The binder covered a patch of helix, strand and loop on the HTH hxlR-type domain-containing protein, a surface where several positively charged side chains lay among polar and hydrophobic ones. The binder itself was a helical miniprotein of 89 residues.

Target sequence: MRGEPRSGCAINAGVEALGDPWSVIVLRDMMFGDRRYFRELLNGSDEGIASNVLSSRLKALVAGGILTRDDAVRGQRARYSLTEAGIQTLPVLVALGTWGRAHRATTPELTIRQQLMEEGGPSMVAELMDELRAHHLGVPLPPSKGPRASERLQAAYEAVVSEGRHG

Starting binder sequence: MSEEERRRARELMAEGAELVRQAVATDDLKERKRLLLLAGTAYVGATPVDEPLDYYLERFASVANEDDLAEKPAYREFLDFMIALANAQ

Predicted complex (target, then binder):
């Protein structure tokens, strides 16, 4: 049985689910880095998450209904998937990035995707959430006439990285 | 994987776990390093040739939290060593 929340405040409810820096970073890396396995999350962490911290945050996110973990047999990697509640944290992460971009030091290559999501607005975020629903929940994704939102973000990132190498 | 291979893997896991416990208990840095290398060898031997160490890595990271082993320098050294071995696969 889960413990009671500290209060009935909606912001407190969000803080109890998401108010750990590493939990939010893990969600970011799953959504934008497509990291679904423990070692991918560990090795791909730009912030250098410790292995025991990653383990505890993944357990907490599963217990909180934000992720699922498939039952791995011995010798197989367990795969983590976002739930619908987990996918709906994407707008929260975008809002957090908007604040971070305005008020903290960031780098061009790690800021360009955030800028594009702000420029694309709610419709681009909705596209990204539909892609996550397809990837994590198996929801069919309608055909697209051009590059999907995630592909546009990746191309922009790669362009900035390439420009920096030549600079 | 055969029943005999599974039994051997469990034996190697038990050997590795005991070697880690010994490494955590010693203050001798040279002996600690030796014990952790032997433990890593046992866990590698417990892993089927065509399967990654990831299964054991996640378990070891989880155990660190359950027994407060994350605060023990020897256990952190072991985790780092196992991560390096898995990355080398």
């Amino acid at each position: 049985m889960r413990g009671e929340p500290r209060s009935g405040c909606a912001i407190n409810a969000g803080v109890e689910a998401l108010g750990d820096p590493w939990s939010v970073i893990v969600l970011r890396d799953m959504m934008f880095g497509d990291r679904r396995y423990f070692r991918e999350l560990l090795n791909g962490s730009d912030e250098g998450i410790a292995s025991n911290v990653l383990s505890s945050r993944l357990k907490a996110l599963v217990a909180g209904g934000i992720l699922t973990r498939d039952d791995a047999v011995r010798g197989q990697r367990a795969r983590y998937s976002l739930t619908e509640a987990g996918i709906q944290t994407l707008p929260v992460l975008v809002a957090l990035g908007t604040w971070g971009r305005a008020h903290r030091a960031t780098t061009p290559e790690l800021t360009i995707r955030q800028q594009l999501m702000e420029e694309g607005g709610p419709s681009m975020v909705a596209e990204l959430m539909d892609e996550l629903r397809a990837h994590h929940l198996g929801v069919p994704l309608p055909p697209s006439k051009g590059p999907r939102a995630s592909e546009r973000l990746q191309a922009a990132y790669e362009a900035v990285v390439s420009e920096g190498r030549h600079g | 994987m055969s029943e005999e291979e599974r039994r051997r893997a469990r034996e190697l896991m038990a050997e590795g776990a005991e070697l880690v416990r010994q490494a955590v208990a010693t203050d001798d840095l040279k002996e600690r390093k030796r014990l952790l290398l032997l433990a890593g060898t046992a866990y590698v031997g417990a892993t089927p040739v065509d399967e990654p160490l990831d299964y054991y890595l996640e378990r070891f990271a989880s155990v660190a939290n359950e027994d407060d082993l994350a605060e023990k320098p020897a256990y952190r050294e072991f985790l780092d060593f196992m991560i390096a071995l898995a990355n080398a696969q």

All structures and binding changes described here were computed predictions rather than experimental observations.

The target's helices presented Phe38, Arg39, Leu42, Asn43, Ser51, Asn52 and Lys59, its strands Arg69 and Tyr80, and a loop Arg74 to Arg77. The starting binder met them mainly with helix 3. Each mutant was made from the incumbent, the best design so far, and compared with it.

The first mutant combined Glu58Asp, Ala70Val and Asn87Asp. Binder Glu58, in helix 3, had rested against target Phe38, formed a salt bridge with Arg69 and hydrogen-bonded to Tyr80. The binder's loop residue Ala70 had touched target Asn52, and its Asn87, in helix 4, had hydrogen-bonded to target Arg39 and Asn43. The predicted consequence for complex formation was a loss. No reliable binding arrangement emerged. The shorter aspartate may have fallen short of target Arg69, but any of the swaps could have been responsible.

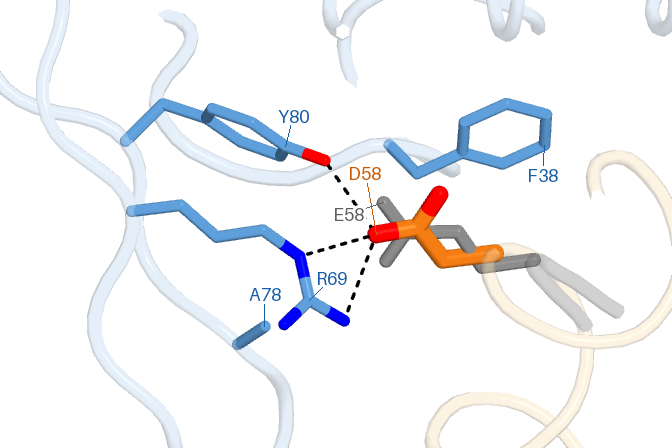
Glu58Asp beside target Phe38, Arg69 and Tyr80, with the old side chain in gray, the new one in orange and target residues in blue. Throughout, dashed lines are the polar contacts of just the one model drawn; only those that persist from model to model count as bonds in the text.

Tyr55Thr replaced a helix 3 ring that had leaned on target Arg74. This mutant's predicted affinity sank below the incumbent's. Its placement on the target became uncertain. A tyrosine offers a broad face to an arginine, which a small, branched threonine probably could not reproduce.

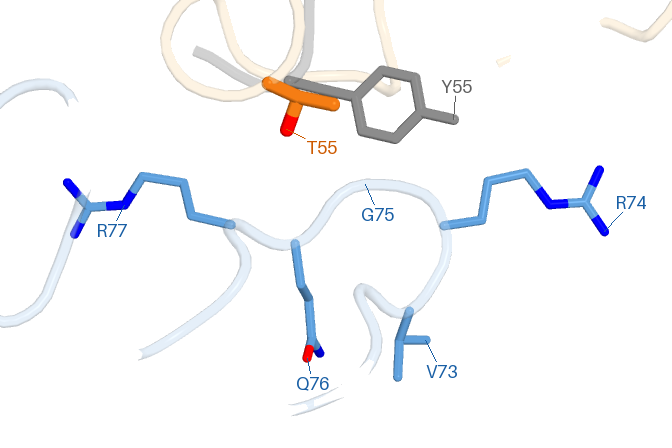
Tyr55Thr beside the target stretch from Val73 to Arg77.

Ala61Gln lengthened a helix 3 residue that had nestled against target Phe38 and Ser51. With this swap, the modelled complex seemed more loosely bound. The binder found no clear seat, perhaps because a space suited to a methyl group could not take a long polar side chain.

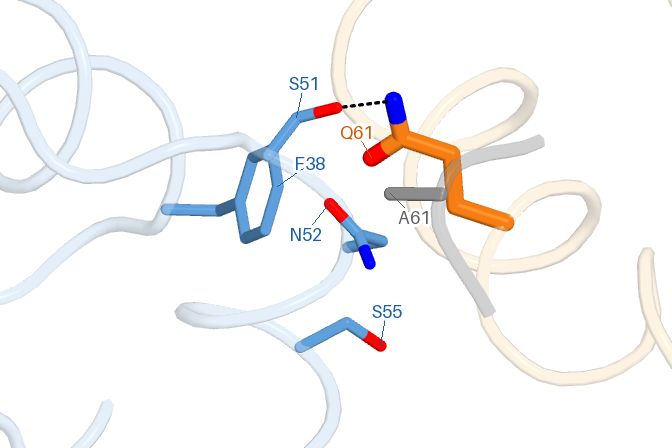
Ala61Gln with target Phe38, Ser51, Asn52 and Ser55.

Arg59Ser, again made in the starting design, changed a helix 3 residue with no lasting target contact. The computed result was a large gain in binding, and the mutant became the incumbent. Serine made no lasting contact either, but the binder shifted. In its helix 2, Leu37 now met target Asn52, Thr41 met target Leu42, and the Val44 backbone hydrogen-bonded to target Arg39. Binder Asp54 stopped packing against target Arg77, and binder Asn65 lost its packing on target Asn52 and its bond to that residue's backbone. Removing a bulky positive charge may have eased the approach to an arginine-rich surface.

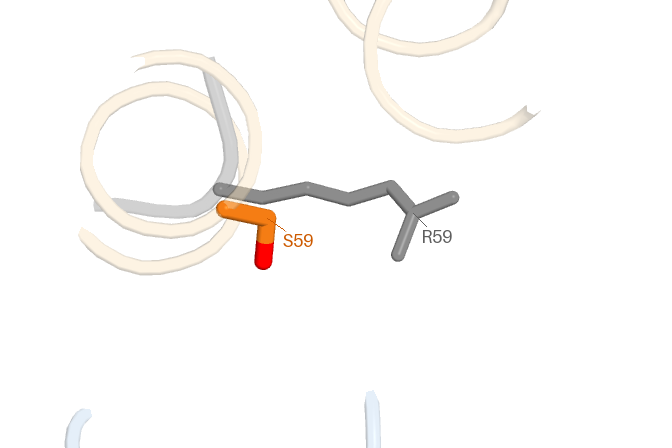
Arg59Ser on the binder, with no target residue near enough to be drawn.

Leu57Phe enlarged a helix 3 side chain that now lay against target Phe38. Predicted affinity rose above the incumbent's, and the swap was kept alongside Arg59Ser. The ring reached target Leu42 and Ser51 as well as Phe38, while binder Glu51 gained a salt bridge to target Arg77. Phenylalanine probably filled this largely hydrophobic patch more completely, shielding more of it from water.

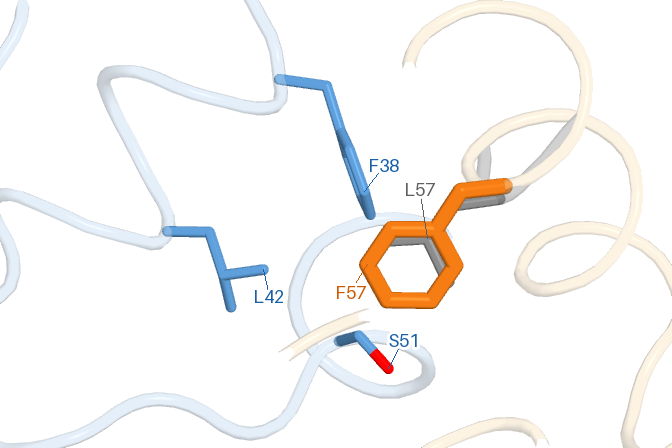
Leu57Phe with target Phe38, Leu42 and Ser51.

Leu37Gln, Glu58Phe and Glu77Lys came together. Binder Leu37 had touched target Asn52, Glu58 had engaged target Phe38, Arg69 and Tyr80, and Glu77, in helix 4, had paired with target Arg74. The modelled complex seemed far more loosely bound. No dependable structure showed why, although removing acidic partners for the target's arginines was a plausible cause. The swaps' separate effects remained unknown.

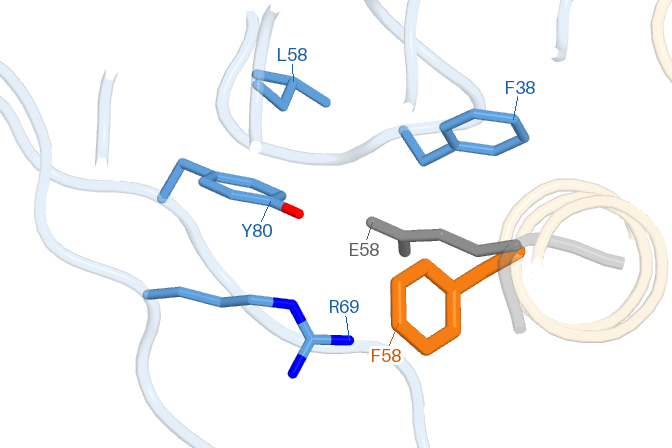
Glu58Phe, laid onto the earlier design's pose, with target Phe38, Arg69 and Tyr80.

Ile83Glu put an acid in helix 4. The isoleucine had touched target Leu42 in the starting design but had no regular partner in the incumbent. The swap made essentially no difference to predicted binding and was not kept. Glutamate found no partner either, suggesting that extra negative charge was not useful just anywhere.

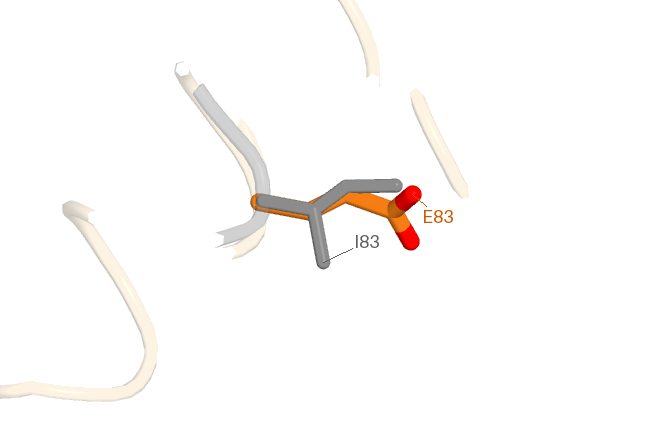
Ile83Glu on the binder, with no target residue within drawing distance.

Glu58Arg reversed the charge of the binder residue facing target Phe38, Arg69 and Tyr80. Predicted affinity fell far below the incumbent's. The binder had no well-defined position, and the likely reason was that a salt bridge to target Arg69 had given way to repulsion. Unlike the earlier swaps at position 58, this one stood alone, so the loss could be assigned to it.

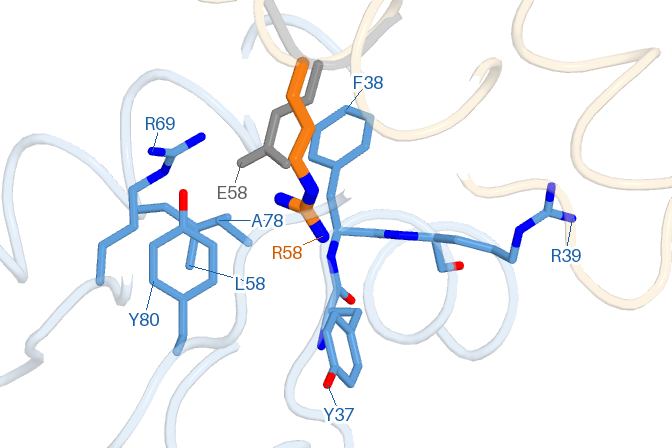
Glu58Arg, overlaid on the earlier design's pose, with target residues including Phe38, Arg39, Arg69 and Tyr80.

Tyr56Asp exchanged a helix 3 ring that only grazed target Arg74. With it, the modelled complex seemed much less tightly bound. No trustworthy arrangement emerged, and so faint a contact did not explain the loss. The ring may have supported the binder's own fold, and aspartate is also a poor helix former.

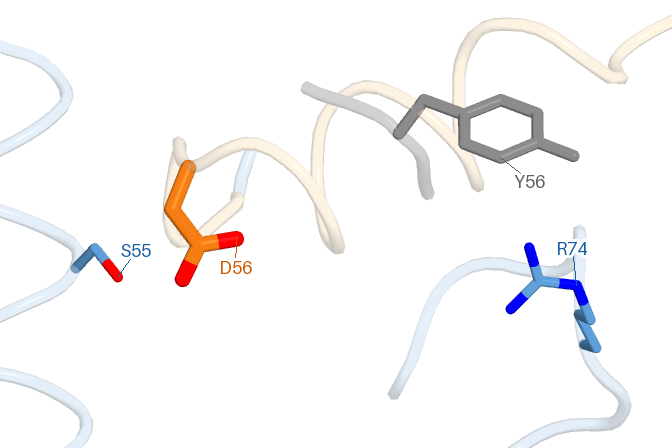
Tyr56Asp, placed on the earlier design's pose, with target Ser55 and Arg74.

Asn65Ser shortened a binder loop residue that by then just brushed target Asn52. The predicted effect on complex formation was a large loss. Serine held no consistent contact. It may have been too short to reach across, though the contacts did not account for the size of the drop.

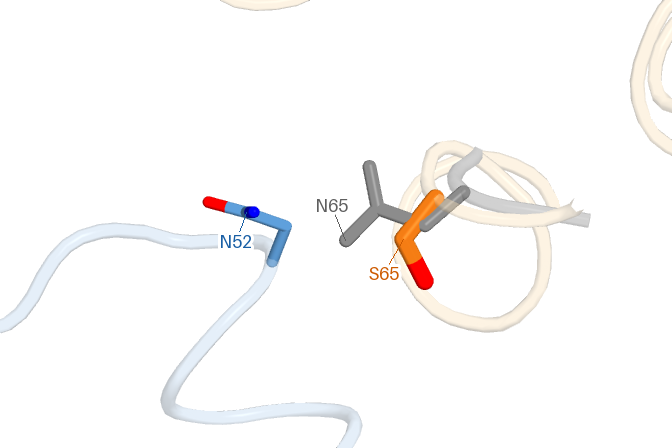
Asn65Ser with target Asn52.

The next mutant carried Leu37Val, Tyr56Arg and Glu66Ala. Binder Leu37 had rested on target Asn52, while Tyr56 and the loop residue Glu66 had skimmed target Arg74 and Lys59, respectively. Computed affinity dropped far below the incumbent's. The mutant could not be placed with any certainty. Losing Tyr56 again might have been enough, but the other swaps could not be cleared.

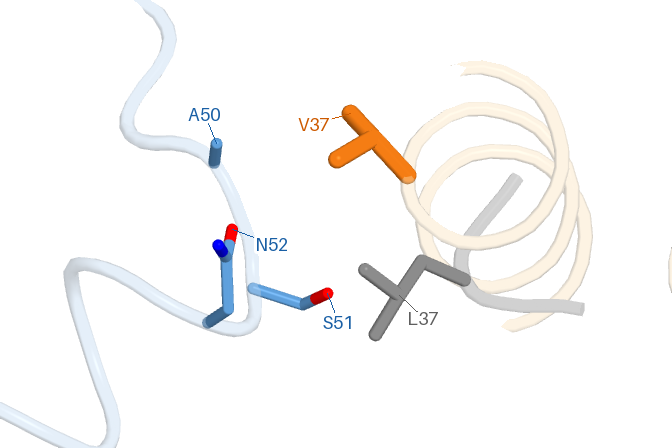
Leu37Val, laid onto the earlier design's pose, with target Ala50, Ser51 and Asn52.

Glu51Phe altered the start of helix 3, where the glutamate had lain against target Gln76 and Arg77, hydrogen-bonding to the latter's backbone and pairing with its charge. The modelled complex seemed far looser. Phenylalanine kept none of this and only glanced off target Arg39. A ring had suited the hydrophobic patch, but this loop apparently called for a charged hydrogen-bond acceptor.

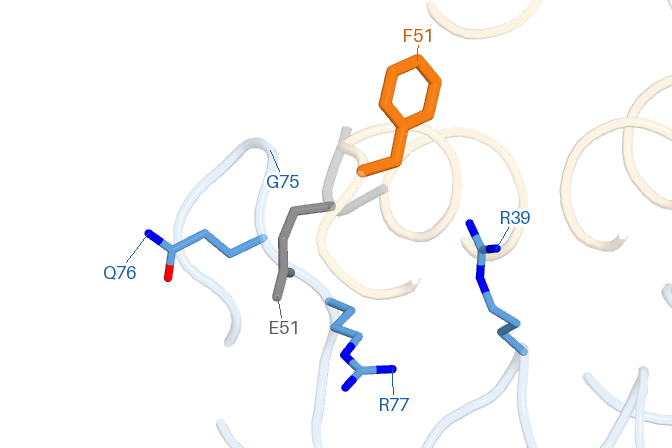
Glu51Phe with target Arg39, Gly75, Gln76 and Arg77.

Phe57Asn, Glu58Val and Glu66Lys were made together. Binder Phe57 had covered target Phe38, Leu42 and Ser51, Glu58 had held target Phe38, Arg69 and Tyr80, and Glu66 had lightly touched target Lys59. The predicted consequence was a large loss of binding. No convincing complex formed. Lost ring packing, a lost salt bridge and a new positive charge near a target lysine could each have contributed.

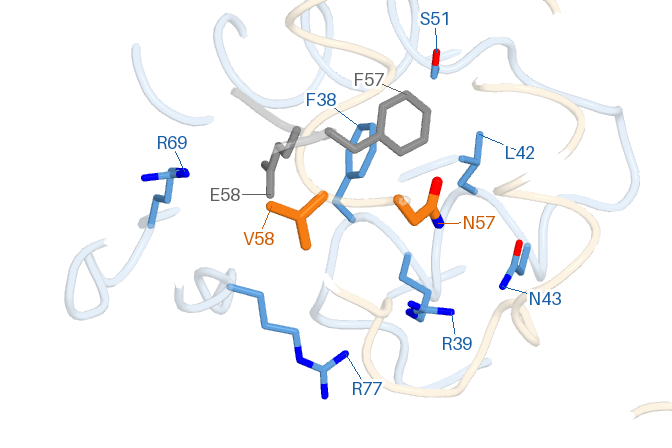
Glu58Val and Phe57Asn, overlaid on the earlier design's pose, with target residues including Phe38, Leu42, Ser51 and Arg69.

Val49Gly removed a binder loop side chain that had pressed against target Arg77. Predicted affinity sank below the incumbent's. Glycine merely grazed target Arg39, the backbone of binder Pro48 lost its hydrogen bond to that arginine, and binder Glu51 lost its salt bridge to target Arg77. A more flexible loop probably held these neighbors in place less well.

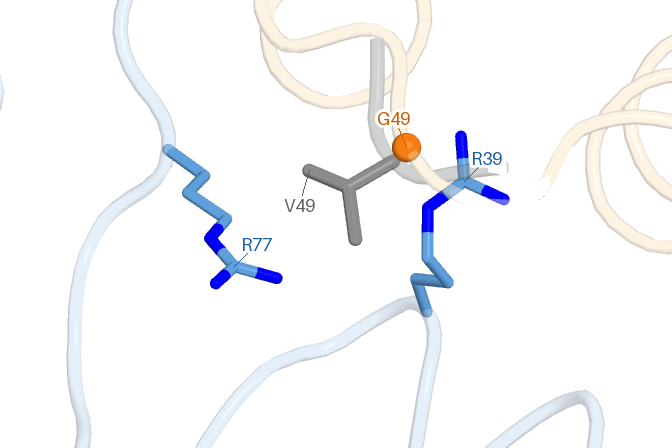
Val49Gly with target Arg39 and Arg77.

Arg6Glu, Asp50Trp and Asn65Asp formed another mutant. Binder Arg6, in helix 1, had no stable contact, while the loop residues Asp50 and Asn65 had brushed target Arg39 and Asn52, respectively. The modelled complex seemed more tightly bound, and all three swaps passed into the incumbent. Asp65 hydrogen-bonded to target Asn52, and binder Ala61 regained its packing against target Phe38. Glu6 still had no partner, and Trp50 only skimmed target Arg39. Aspartate, unlike serine, preserves asparagine's reach, which may have helped, but no swap could be credited alone.

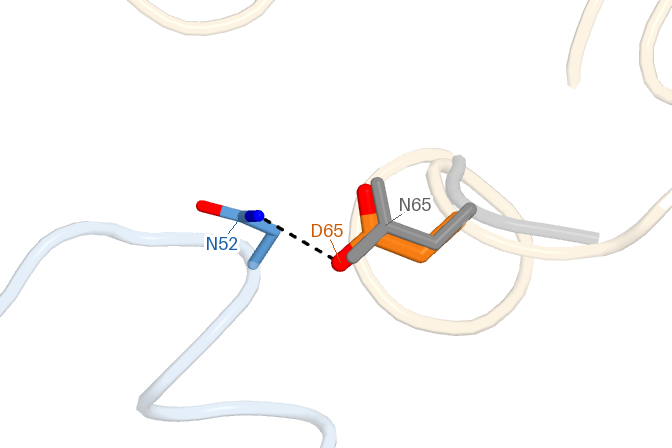
Asn65Asp with target Asn52.

Val44Leu enlarged a helix 2 residue that had leaned on target Arg39 and used its backbone to hydrogen-bond to target Arg39 and Asn43. It made no real difference to predicted binding, and the incumbent stayed. Leucine retained those contacts and also reached target Phe38. The position probably contributed mainly through its backbone, which both residues could supply.

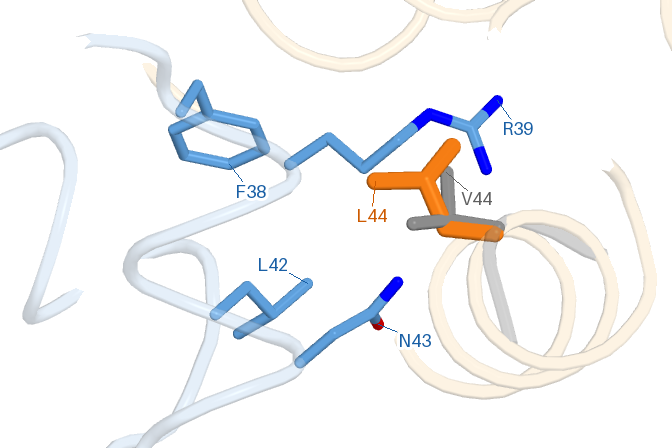
Val44Leu with target Phe38, Arg39, Leu42 and Asn43.

Thr47Asp changed a binder loop residue that had hydrogen-bonded to target Arg39 through both backbone and side chain. Predicted affinity fell far below the incumbent's. No clear binding mode remained. Although an acid can pair with arginine, threonine's hydroxyl and branched shape may have set a loop geometry that charge could not replace.

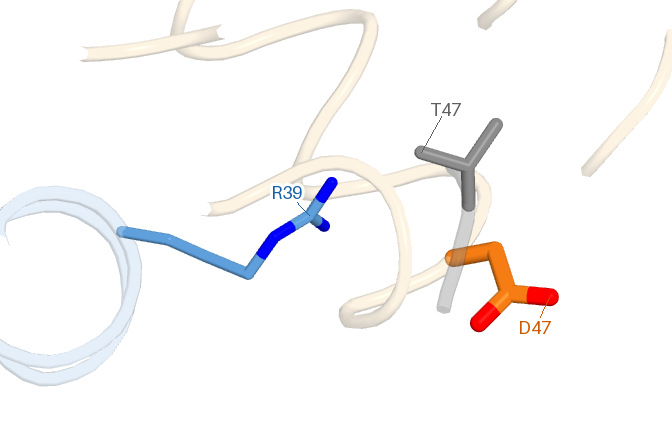
Thr47Asp, placed on the earlier design's pose, with target Arg39.

The best design overall carried Arg6Glu, Asp50Trp, Leu57Phe, Arg59Ser and Asn65Asp. It was predicted to bind far better than the starting design, with a well-defined interface.

Final binder sequence: MSEEEERRARELMAEGAELVRQAVATDDLKERKRLLLLAGTAYVGATPVWEPLDYYFESFASVADEDDLAEKPAYREFLDFMIALANAQ

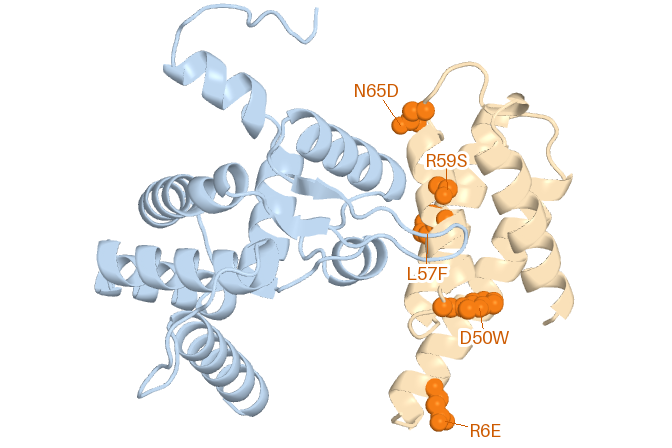
The whole final complex, with the target in pale blue, the binder in pale orange and side chains that differ from the start as orange spheres.

The predictions favored a binder with precisely placed acids: Glu51 for target Arg77, Asp54 for target Arg39, Glu58 for target Arg69 and Tyr80, and Glu77 for target Arg74. Of these, Glu51 and Glu58 were supported by single swaps. The predictions also favored aromatic rings in helix 3, with Phe57 over target Phe38 and Leu42, Tyr55 along the target's Arg74 loop, and Tyr56 retained despite its scant contact.

Elsewhere on the binder, they preferred serine to arginine at 59, a small residue at 61, and a side chain at 65 able to reach target Asn52. Binder Val44, Thr47 and Pro48 offered backbone hydrogen bonds to target Arg39, with Val49 apparently steadying the loop, and position 44 accepted leucine equally well. The changes to avoid were a positive charge at 58, a ring in place of Glu51, glycine at 49, and aspartate in place of Thr47 or Tyr56, where a nearby target arginine was not enough to make an acid favorable.